The target is the SWIM-type domain-containing protein from Ixodidae.

Target sequence: MSYAQVHHDIMSLMFSNLATEYGIRKAISSGTLIELYAFFRAPLKPALKLIDGRRVKRMRSRSGRIAFQVTGEAKISYTCLQESNFCSCYSYLHQVLRKQEIPMCKHVLAARLAVALGKCEEVDCSDDTMIFVLQNLF

Starting minibinder sequence: KLSKKFDKLFGDIDSKKADLETIKIELKVLKKLKKLYQKALDSADDEDKAALNKVLKNFIKREDELQEVYGKKKKKKKKKKKQ

Folding the sequences together gives this model.
Amino acid sequence: MSYAQVHHDIMSLMFSNLATEYGIRKAISSGTLIELYAFFRAPLKPALKLIDGRRVKRMRSRSGRIAFQVTGEAKISYTCLQESNFCSCYSYLHQVLRKQEIPMCKHVLAARLAVALGKCEEVDCSDDTMIFVLQNLF
Amino acid sequence: KLSKKFDKLFGDIDSKKADLETIKIELKVLKKLKKLYQKALDSADDEDKAALNKVLKNFIKREDELQEVYGKKKKKKKKKKKQ
């Protein structure tokens, strides 16, 4: 089983269980927070702060494309892609990909948690706007 | 607020404020994660082995930190029971 597959399977289960729990109880249990922290570590608290600050926008284009805009410190916005766990921030390149120190940067984690908790700001956009956002990732 | 619930639950690790039950639960979660990563390591190719071992080492390091805190808190609890 590959490194990427192990992380995918663990993260998918955690987010699915979180979504189910929160959908029923409208609260996150201590056990769920402990599990998230044991896996994600340092990015978790900053990600929760981003959600508390309502910093996660889910952009949906007319054709159905999805991208996330997560606004961090100094009001800088980062684009996150949920399926690939990609983020345009330096932590994704350096800590996630190159050094493999963390499984996910705080911006992608905030987006994935916000989806599970139903705490995204929903934003509709045109297909041209979405293409522009996606072209500027690289 | 979610970040407040996080702080209440975990406290400051350096101040050793996390309660014994929270520490026990995290140790159980780490044991489960170590088992999953060990299973993946057994079937991994050489490119993945280094990354998986790095993650496994991080879980072991966290376990050692929590076991130290747990031992100190358990000694404190014994003192309170004698009083």
């Amino acid at each position: 089983m590959s490194y990427a597959q192990v992380h995918h399977d663990i993260m998918s289960l955690m987010f699915s269980n979180l979504a189910t729990e929160y959908g029923i109880r409208k609260a996150i249990s201590s056990g769920t927070l402990i599990e998230l922290y044991a896996f994600f570590r340092a990015p978790l608290k900053p990600a929760l702060k981003l959600i508390d600050g309502r910093r996660v926008k889910r952009m949906r284009s007319r054709s159905g494309r999805i991208a996330f805009q997560v606004t961090g410190e100094a009001k800088i916005s980062y684009t996150c892609l949920q399926e690939s766990n990609f983020c345009s921030c330096y932590s994704y390149l350096h800590q996630v990909l190159r050094k493999q120190e963390i499984p996910m940067c705080k911006h992608v984690l905030a987006a994935r948690l916000a989806v599970a908790l139903g705490k995204c700001e929903e934003v509709d956009c045109s297909d041209d706007t979405m293409i522009f956002v996606l072209q500027n990732l690289f | 607020k979610l970040s407040k619930k996080f702080d209440k639950l975990f406290g400051d690790i350096d101040s050793k404020k996390a309660d014994l039950e929270t520490i026990k639960i995290e140790l159980k979660v780490l044991k489960k994660l170590k088992k999953l990563y060990q299973k993946a390591l057994d079937s991994a190719d050489d490119e993945d082995k280094a990354a998986l071992n790095k993650v496994l080492k991080n879980f072991i390091k966290r376990e050692d930190e929590l076991q130290e805190v747990y031992g100190k808190k358990k000694k404190k609890k014994k003192k309170k029971k004698k009083q």

All structures and binding effects described here were predicted by computation, and none was measured in a laboratory.

The first round made the binder mutations D7->P, S43->N and K54->P, which together were predicted to be damaging. In the starting design, D7 formed a salt bridge with target K45, while S43 and K54 hydrogen-bonded to the backbone of target M1 and K99, respectively. Neither proline kept a steady contact, and N43 only grazed M1. Proline also lacks the backbone NH that a helix needs, so the substitutions may have disturbed the binder's first and third helices. The starting design remained the parent, the best design so far and the basis for the next round.

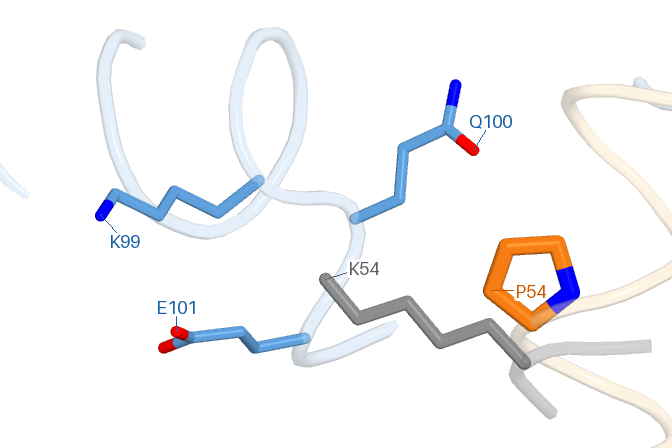
The binder mutation K54->P is shown near target K99, Q100 and E101, with the old side chain gray, the new one orange and the target's residues blue. In every panel, a dashed line is a polar contact in that particular model; the description keeps to bonds found in a majority of the models.

Next came L2->N, I13->V and K32->R, a set predicted to be damaging. Binder L2, in the first helix, had rested against the hydrophobic target residues I28, L48 and I51. The polar asparagine kept only L48 and the backbone hydrogen bond to target D52. Binder positions 13 and 32 had little contact before or after, so position 2 showed the clearest change, though it was not tested alone. The parent was kept.

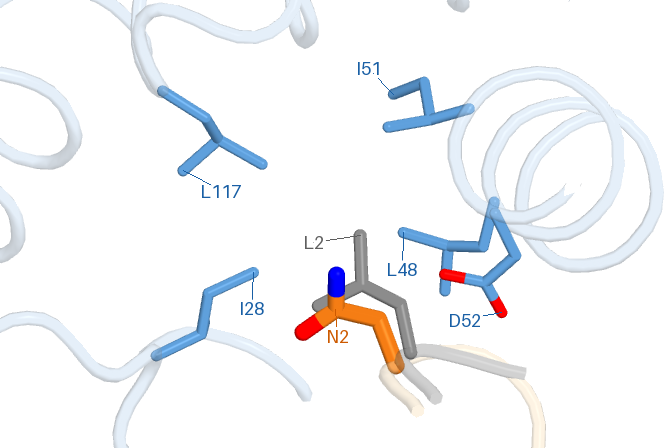
L2->N is shown with target I28, L48, I51, D52 and L117.

The pair K1->S and V29->S was predicted to be strongly advantageous. At the binder's N-terminus, S1 hydrogen-bonded to target D52, which the lysine had simply leaned against. In the second helix, S29 kept the valine's contact with target E35 and gave up target A38. Binder L30 now reached A38 instead, and binder A40 met target M1. The smaller side chain may have let this helix settle more snugly, although either serine could account for the gain. This design became the parent.

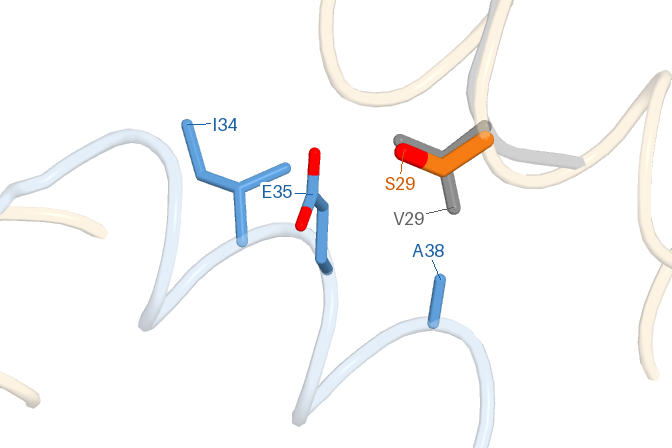
V29->S is shown with target I34, E35 and A38.

F6->L, L9->F, D48->Y and A51->D were tried together, and the combination was predicted to be severely damaging. In the parent, F6 lay among target Y37, L44, K45 and L48, L9 covered target S30, L33 and I34, and both D48 and A51 touched target Y3. The mutant could not be placed reliably on the target, so its contacts offered no explanation. All four mutations were discarded.

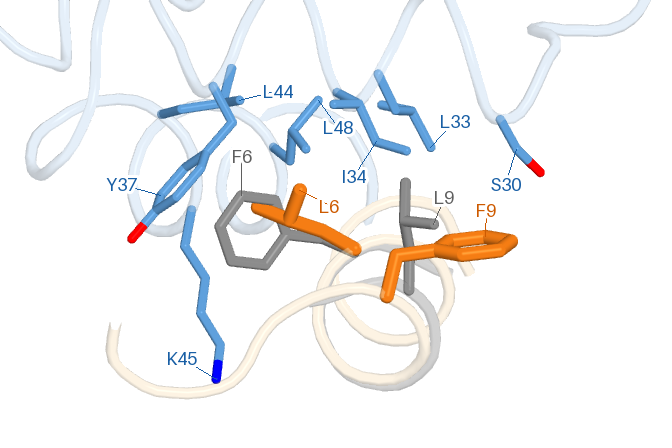
F6->L and L9->F are shown with target S30, L33, I34, Y37, L44, K45 and L48.

The following round combined L2->Y, S29->N, D48->M and A51->V, and it was predicted to be highly damaging. Binder Y2 extended to target L117 and K119, V51 added target Q100, and N29 stayed against target E35. However, M48 left target Y3, and binder Y37 and A40 lost target V6 and M1, respectively. The larger side chains may have dislodged the binder from the target's N-terminal end, outweighing the added contacts. The parent stayed.

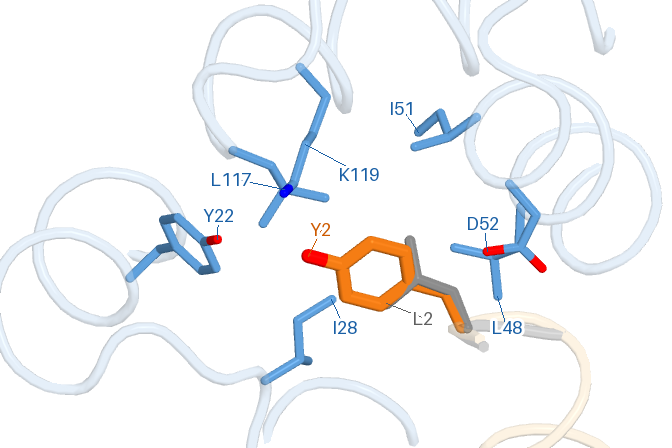
L2->Y is shown with target Y22, I28, L48, I51, D52, L117 and K119.

With S3->V, I13->G and L36->I, the change was predicted to be advantageous. Binder V3 surrendered the serine's side-chain hydrogen bond to target D52 but kept the backbone bond, and it added target L48 to its contact with K49. A small hydrophobic group plausibly suited the leucine and the aliphatic stem of the lysine. In the binder's loop, G13 traded contact with target I34 for a backbone hydrogen bond to target Y37, perhaps helped by glycine's flexibility. Binder I36 touched target I10 as the leucine had. All three mutations were carried forward.

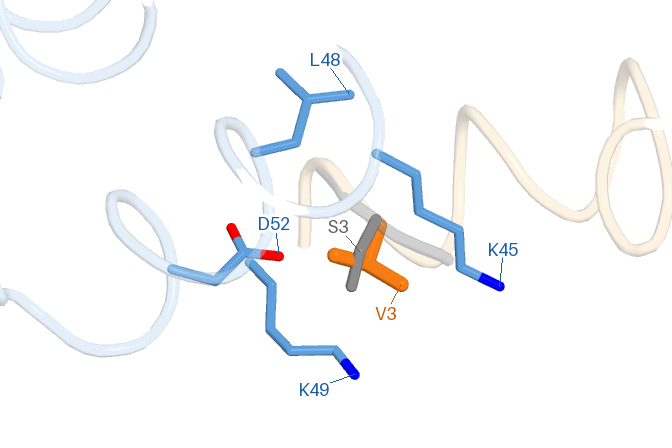
S3->V is shown with target K45, L48, K49 and D52.

F10->M, E26->L, S29->D and R62->M made up the next round, which was predicted to be severely damaging. Binder M10 kept target I34 and Y37, but L26 could not form the glutamate's salt bridge with target R41. Binder M62 shifted from R41 to target Y37. At binder position 29, the aspartate lost contact with target E35, possibly because the two negative charges repelled each other. None of these mutations was retained.

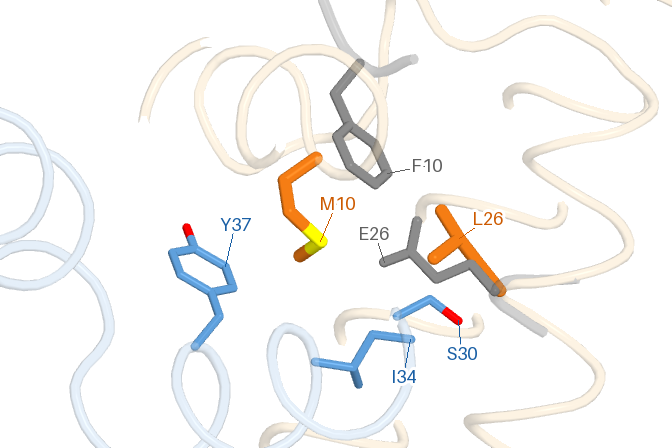
E26->L and F10->M are shown with target S30, I34 and Y37, with the old binder laid onto the new pose.

Large damage was predicted for L9->Y together with E26->K. Binder Y9 touched only target S30, losing the leucine's hydrophobic contacts with target L33 and I34, which suggested that a ring fitted poorly there. Binder K26 replaced the salt bridge to target R41 with a positive charge of its own. The hydrogen bond from binder G13 to target Y37 also disappeared. The parent was unchanged.

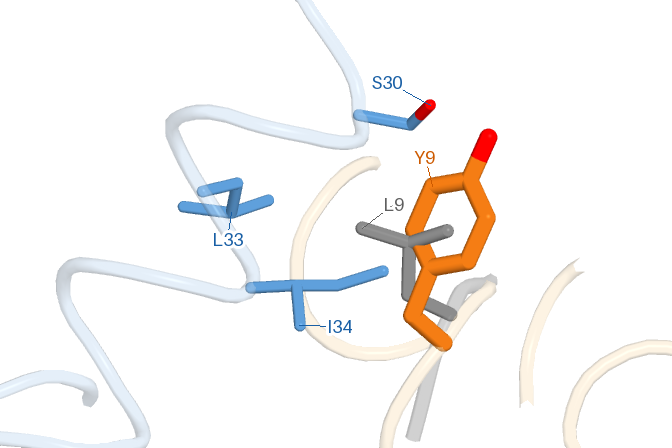
L9->Y is shown with target S30, L33 and I34.

The set V3->A, T22->I and R62->N was predicted to be damaging. Binder A3 held the backbone bond to target D52 but no longer reached target L48 or K49, consistent with the valine's extra carbons being useful. Binder I22 met target I34 just as the threonine had. Binder N62 removed a positive charge from beside target R41, yet any relief was evidently not enough, and the parent was kept.

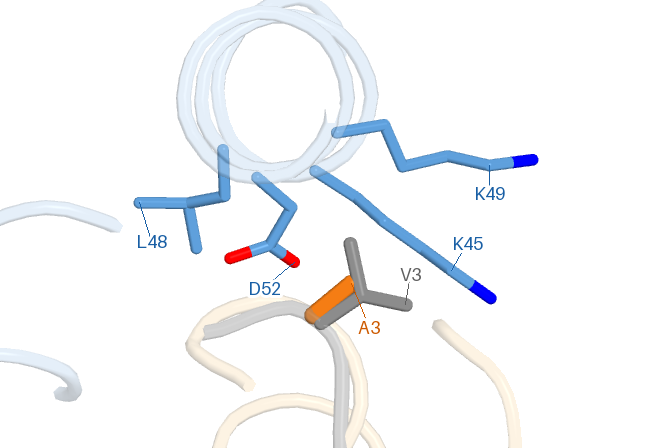
V3->A is shown with target K45, L48, K49 and D52.

L2->T and F10->L were predicted to be tolerated, with no clear change from the parent. Binder T2 lost target I51 and L117 but kept L48 and added a side-chain hydrogen bond to D52, which may have compensated. Binder L10 retained target Y37 while releasing I34. Extensive hydrophobic contact at position 2 therefore seemed dispensable in this setting. With nothing gained, the pair was not adopted.

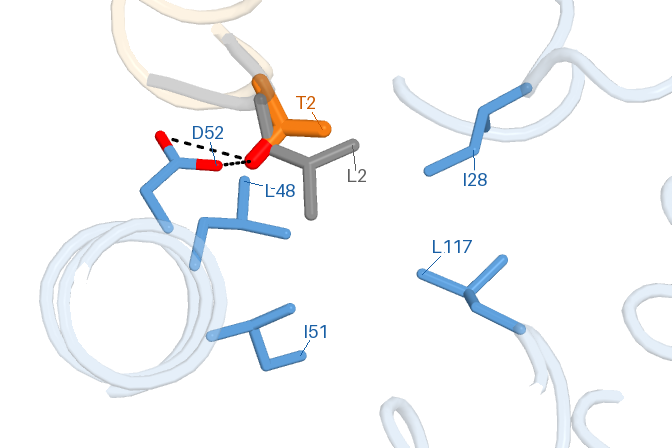
L2->T is shown with target I28, L48, I51, D52 and L117.

The round with L9->F, Y37->H, A40->Y and A44->N was predicted to be highly damaging. Like the earlier tyrosine, binder F9 touched only target S30. Binder H37 preserved the hydrogen bond to target H7 but lost the hydrophobic contacts with target V6 and I10. Binder Y40 pressed against target M1 and V6, while N44 made no lasting contact. The losses at positions 9 and 37 plausibly outweighed the gain at 40, and the parent stayed.

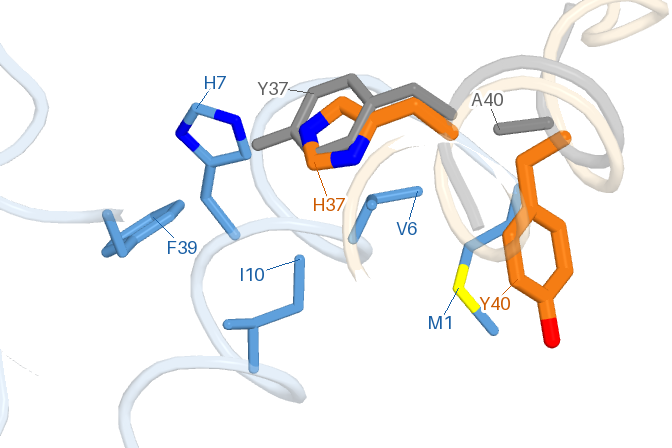
Y37->H and A40->Y are shown with target M1, V6, H7, I10 and F39.

L2->K, S15->N, T22->F and F59->H were, as a group, predicted to be damaging. The long chain of binder K2 still lay along the target's hydrophobic patch, but it brought a positive charge close to target K119. Binder F22 added target S30, while binder L9 lost target I34 and G13 lost its hydrogen bond to target Y37. Positions 15 and 59 had little contact either way. Both repulsion and crowding were possible causes, and the set was dropped.

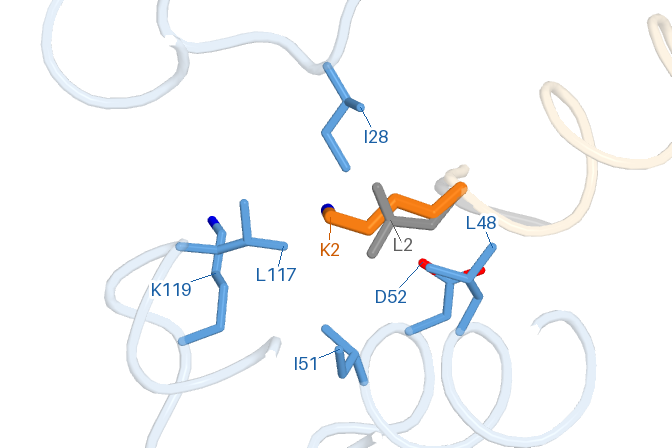
L2->K is shown with target I28, L48, I51, D52, L117 and K119.

F10->L returned alongside I25->T, L33->F and L52->F, and this combination was predicted to be advantageous. Binder F33 kept the leucine's contacts with target I10, A38 and F39 and extended to M14 and E35. In the third helix, F52 added target V6 to its contact with Y3. Both rings seemed to cover hydrophobic surface that leucine had left open, though neither was tested alone. Binder L10 stayed on target Y37, and T25 on target I34. Binder K32 gained a salt bridge with target E35, while E26 lost its bridge with target R41. This design became the parent.

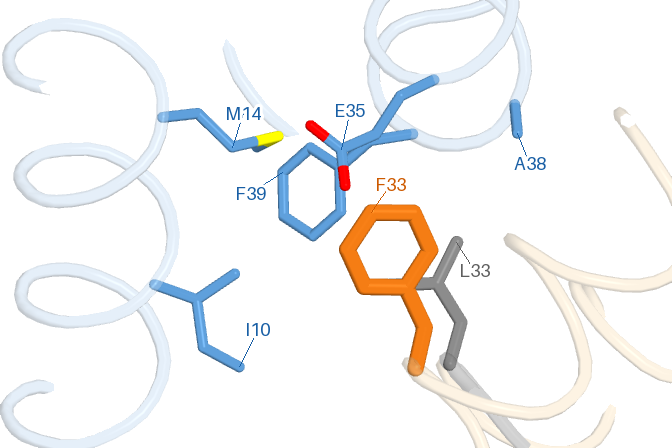
L33->F is shown with target I10, M14, E35, A38 and F39.

D14->N with R62->N was predicted to be tolerated, making no real difference. Position 14, in the binder's loop, had no stable target contact in either form. Binder N62 largely withdrew from target R41, and binder E26 regained its salt bridge to that arginine. The more favorable-looking charge arrangement brought no computed benefit, so the parent was retained.

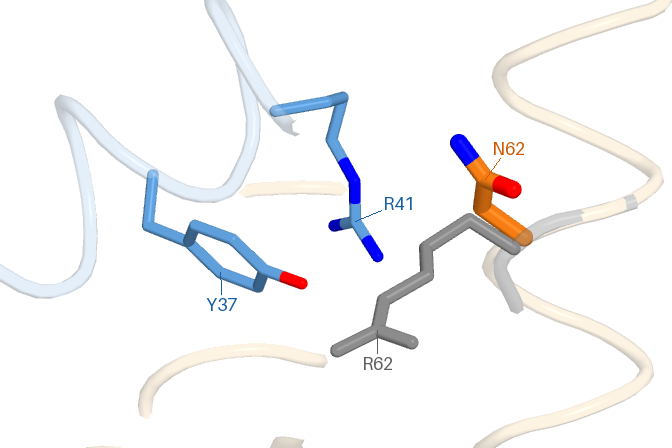
R62->N is shown with target Y37 and R41.

The next pair, K32->M and D48->S, was predicted to be tolerated, leaving the design about level with the parent. Binder M32 gave up the salt bridge to target E35, and binder F33 lost target I10 and A38. Meanwhile, the compact S48 stayed against target S2 and Y3 and hydrogen-bonded to the Y3 backbone. These changes may have offset each other. Neither mutation was carried forward.

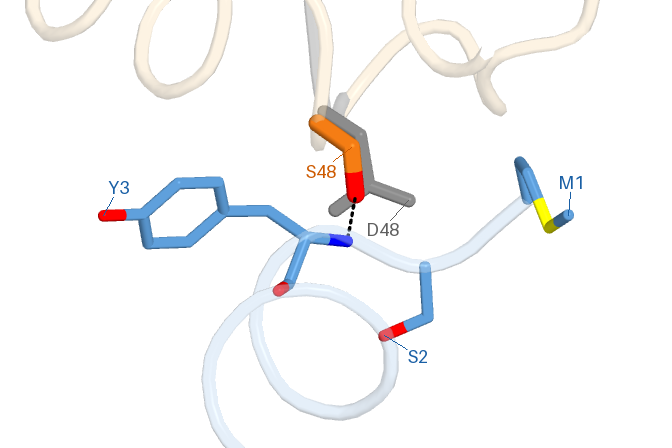
D48->S is shown with target M1, S2 and Y3.

Together, D12->A, E26->I, A51->H and R62->L were predicted to be tolerated, with no net shift. Binder A12 lost a salt bridge to target K45, and I26 kept target I34 but not A38. Binder H51 stayed on target Y3 and hydrogen-bonded to Q100, while L62 lay against target R41 without a competing charge. The acids at binder positions 12 and 26 thus appeared replaceable, at least in this combination. The parent stayed.

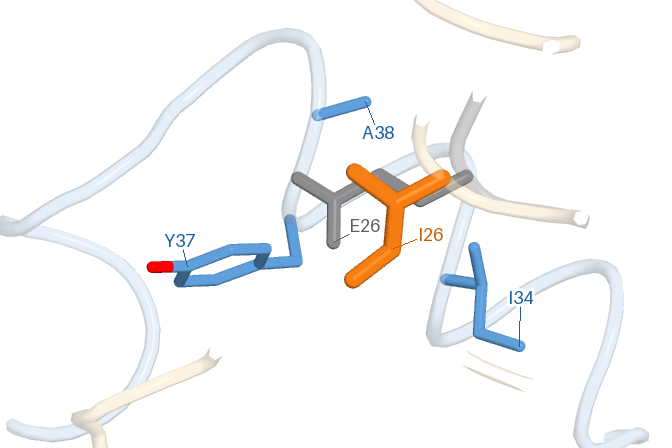
E26->I is shown with target I34, Y37 and A38.

A round of D7->N, L9->D and Y37->W was predicted to be damaging. Binder N7 reduced the salt bridge with target K45 to a neutral hydrogen bond. Binder D9 hydrogen-bonded to target S30 but lost I34 and placed a charge against the hydrophobic L33. Binder W37 touched target V6, H7, I10 and F39, yet lacked the tyrosine's hydrogen bond to H7 and its contact with Y3. Each mutation had a plausible cost, and none was kept.

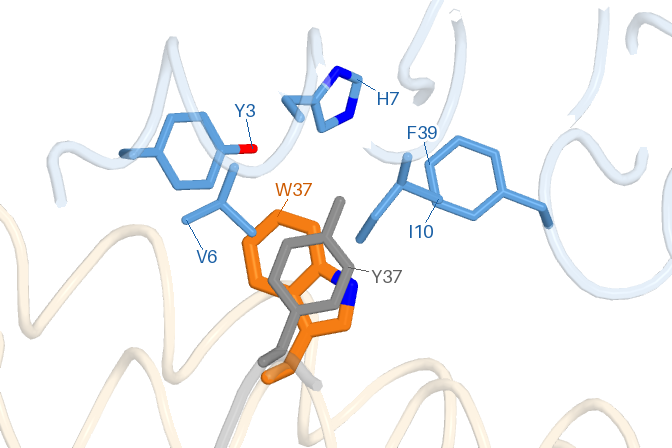
Y37->W is shown with target Y3, V6, H7, I10 and F39.

For F6->M, D48->W and F52->H, the effect was predicted to be severely damaging. Binder M6 touched the same target residues as the phenylalanine, though a flexible chain may have filled the site less well than a ring. Binder W48 lost target S2, and the more polar H52 lost target V6, with both remaining on target Y3. These modest contact changes did not fully explain so large a drop. The parent was kept.

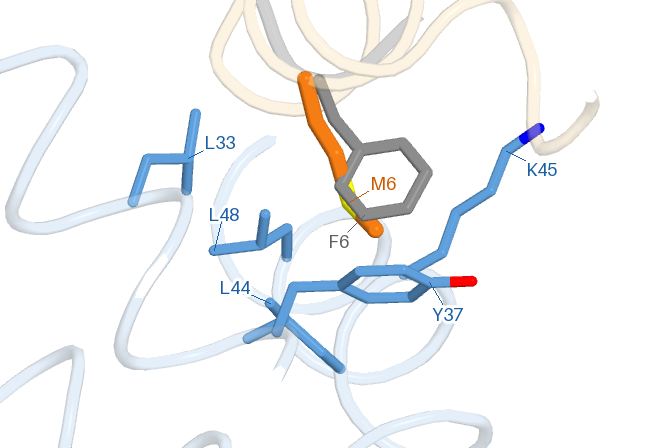
F6->M is shown with target L33, Y37, L44, K45 and L48.

F33->Y, Y37->I and K54->H were predicted to be damaging in combination. Binder Y33 kept most of the phenylalanine's contacts and hydrogen-bonded to target E35. Binder I37, however, lost the hydrogen bond to target H7 and the contacts with Y3 and F39, and only brushed V6 and I10. Binder H54 also loosened from target Q100. Position 37 seemed the likeliest source of the damage, and the parent remained.

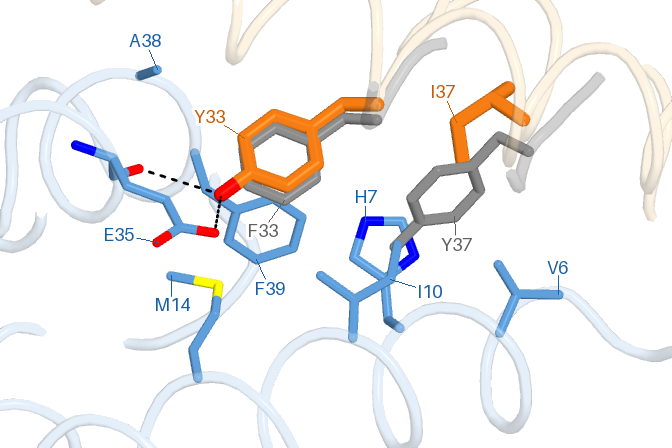
F33->Y and Y37->I are shown with target V6, H7, I10, M14, E35, A38 and F39.

The best design overall therefore carried K1->S, S3->V, F10->L, I13->G, I25->T, V29->S, L33->F, L36->I and L52->F. It was predicted to be far better than the starting design, and its interface was modelled with confidence.

Final sequence: SLVKKFDKLLGDGDSKKADLETIKTELKSLKKFKKIYQKALDSADDEDKAAFNKVLKNFIKREDELQEVYGKKKKKKKKKKKQ

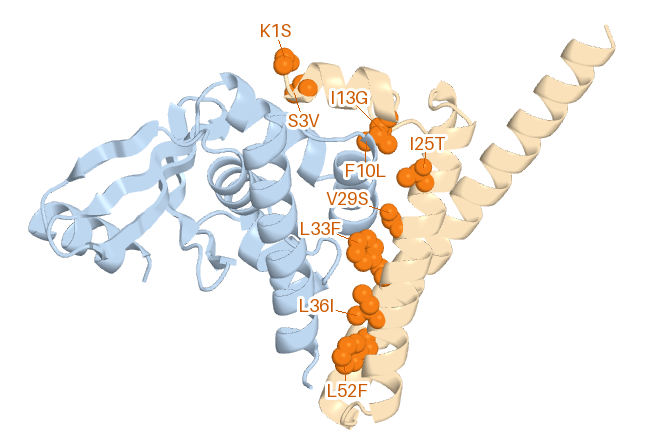
The whole final complex is shown with the target pale blue, the binder pale orange and the side chains that differ from the start as orange spheres.

Because mutations always came in groups, the preferences at single positions remained inferences. Along the binder's first helix, the predictions favored valine at 3 against target L48 and K49, phenylalanine at 6 among target Y37, L44, K45 and L48, aspartate at 7 beside target K45, and leucine at 9 over target L33 and I34. On either side of that helix, they favored a serine at 1 that bonded to target D52 and a glycine at 13 whose backbone bonded to target Y37.

In the binder's second and third helices, the predictions favored a small serine at 29 beside target E35, and aromatic rings on the target's hydrophobic surface. These were phenylalanine at 33 against target I10, M14 and F39, tyrosine at 37 with its hydrogen bond to target H7, and phenylalanine at 52 over target Y3 and V6. Binder position 48 did best with a compact polar residue, while 2, 10, 26 and 62 each accepted some substitution.

The predictions disfavored designs with helical prolines, rings or a charge at binder position 9, asparagine or aspartate at 29, bulky residues at 48, or replacements for binder F6 or Y37. Placing lysine near target K119 or R41 also went with poorer predictions.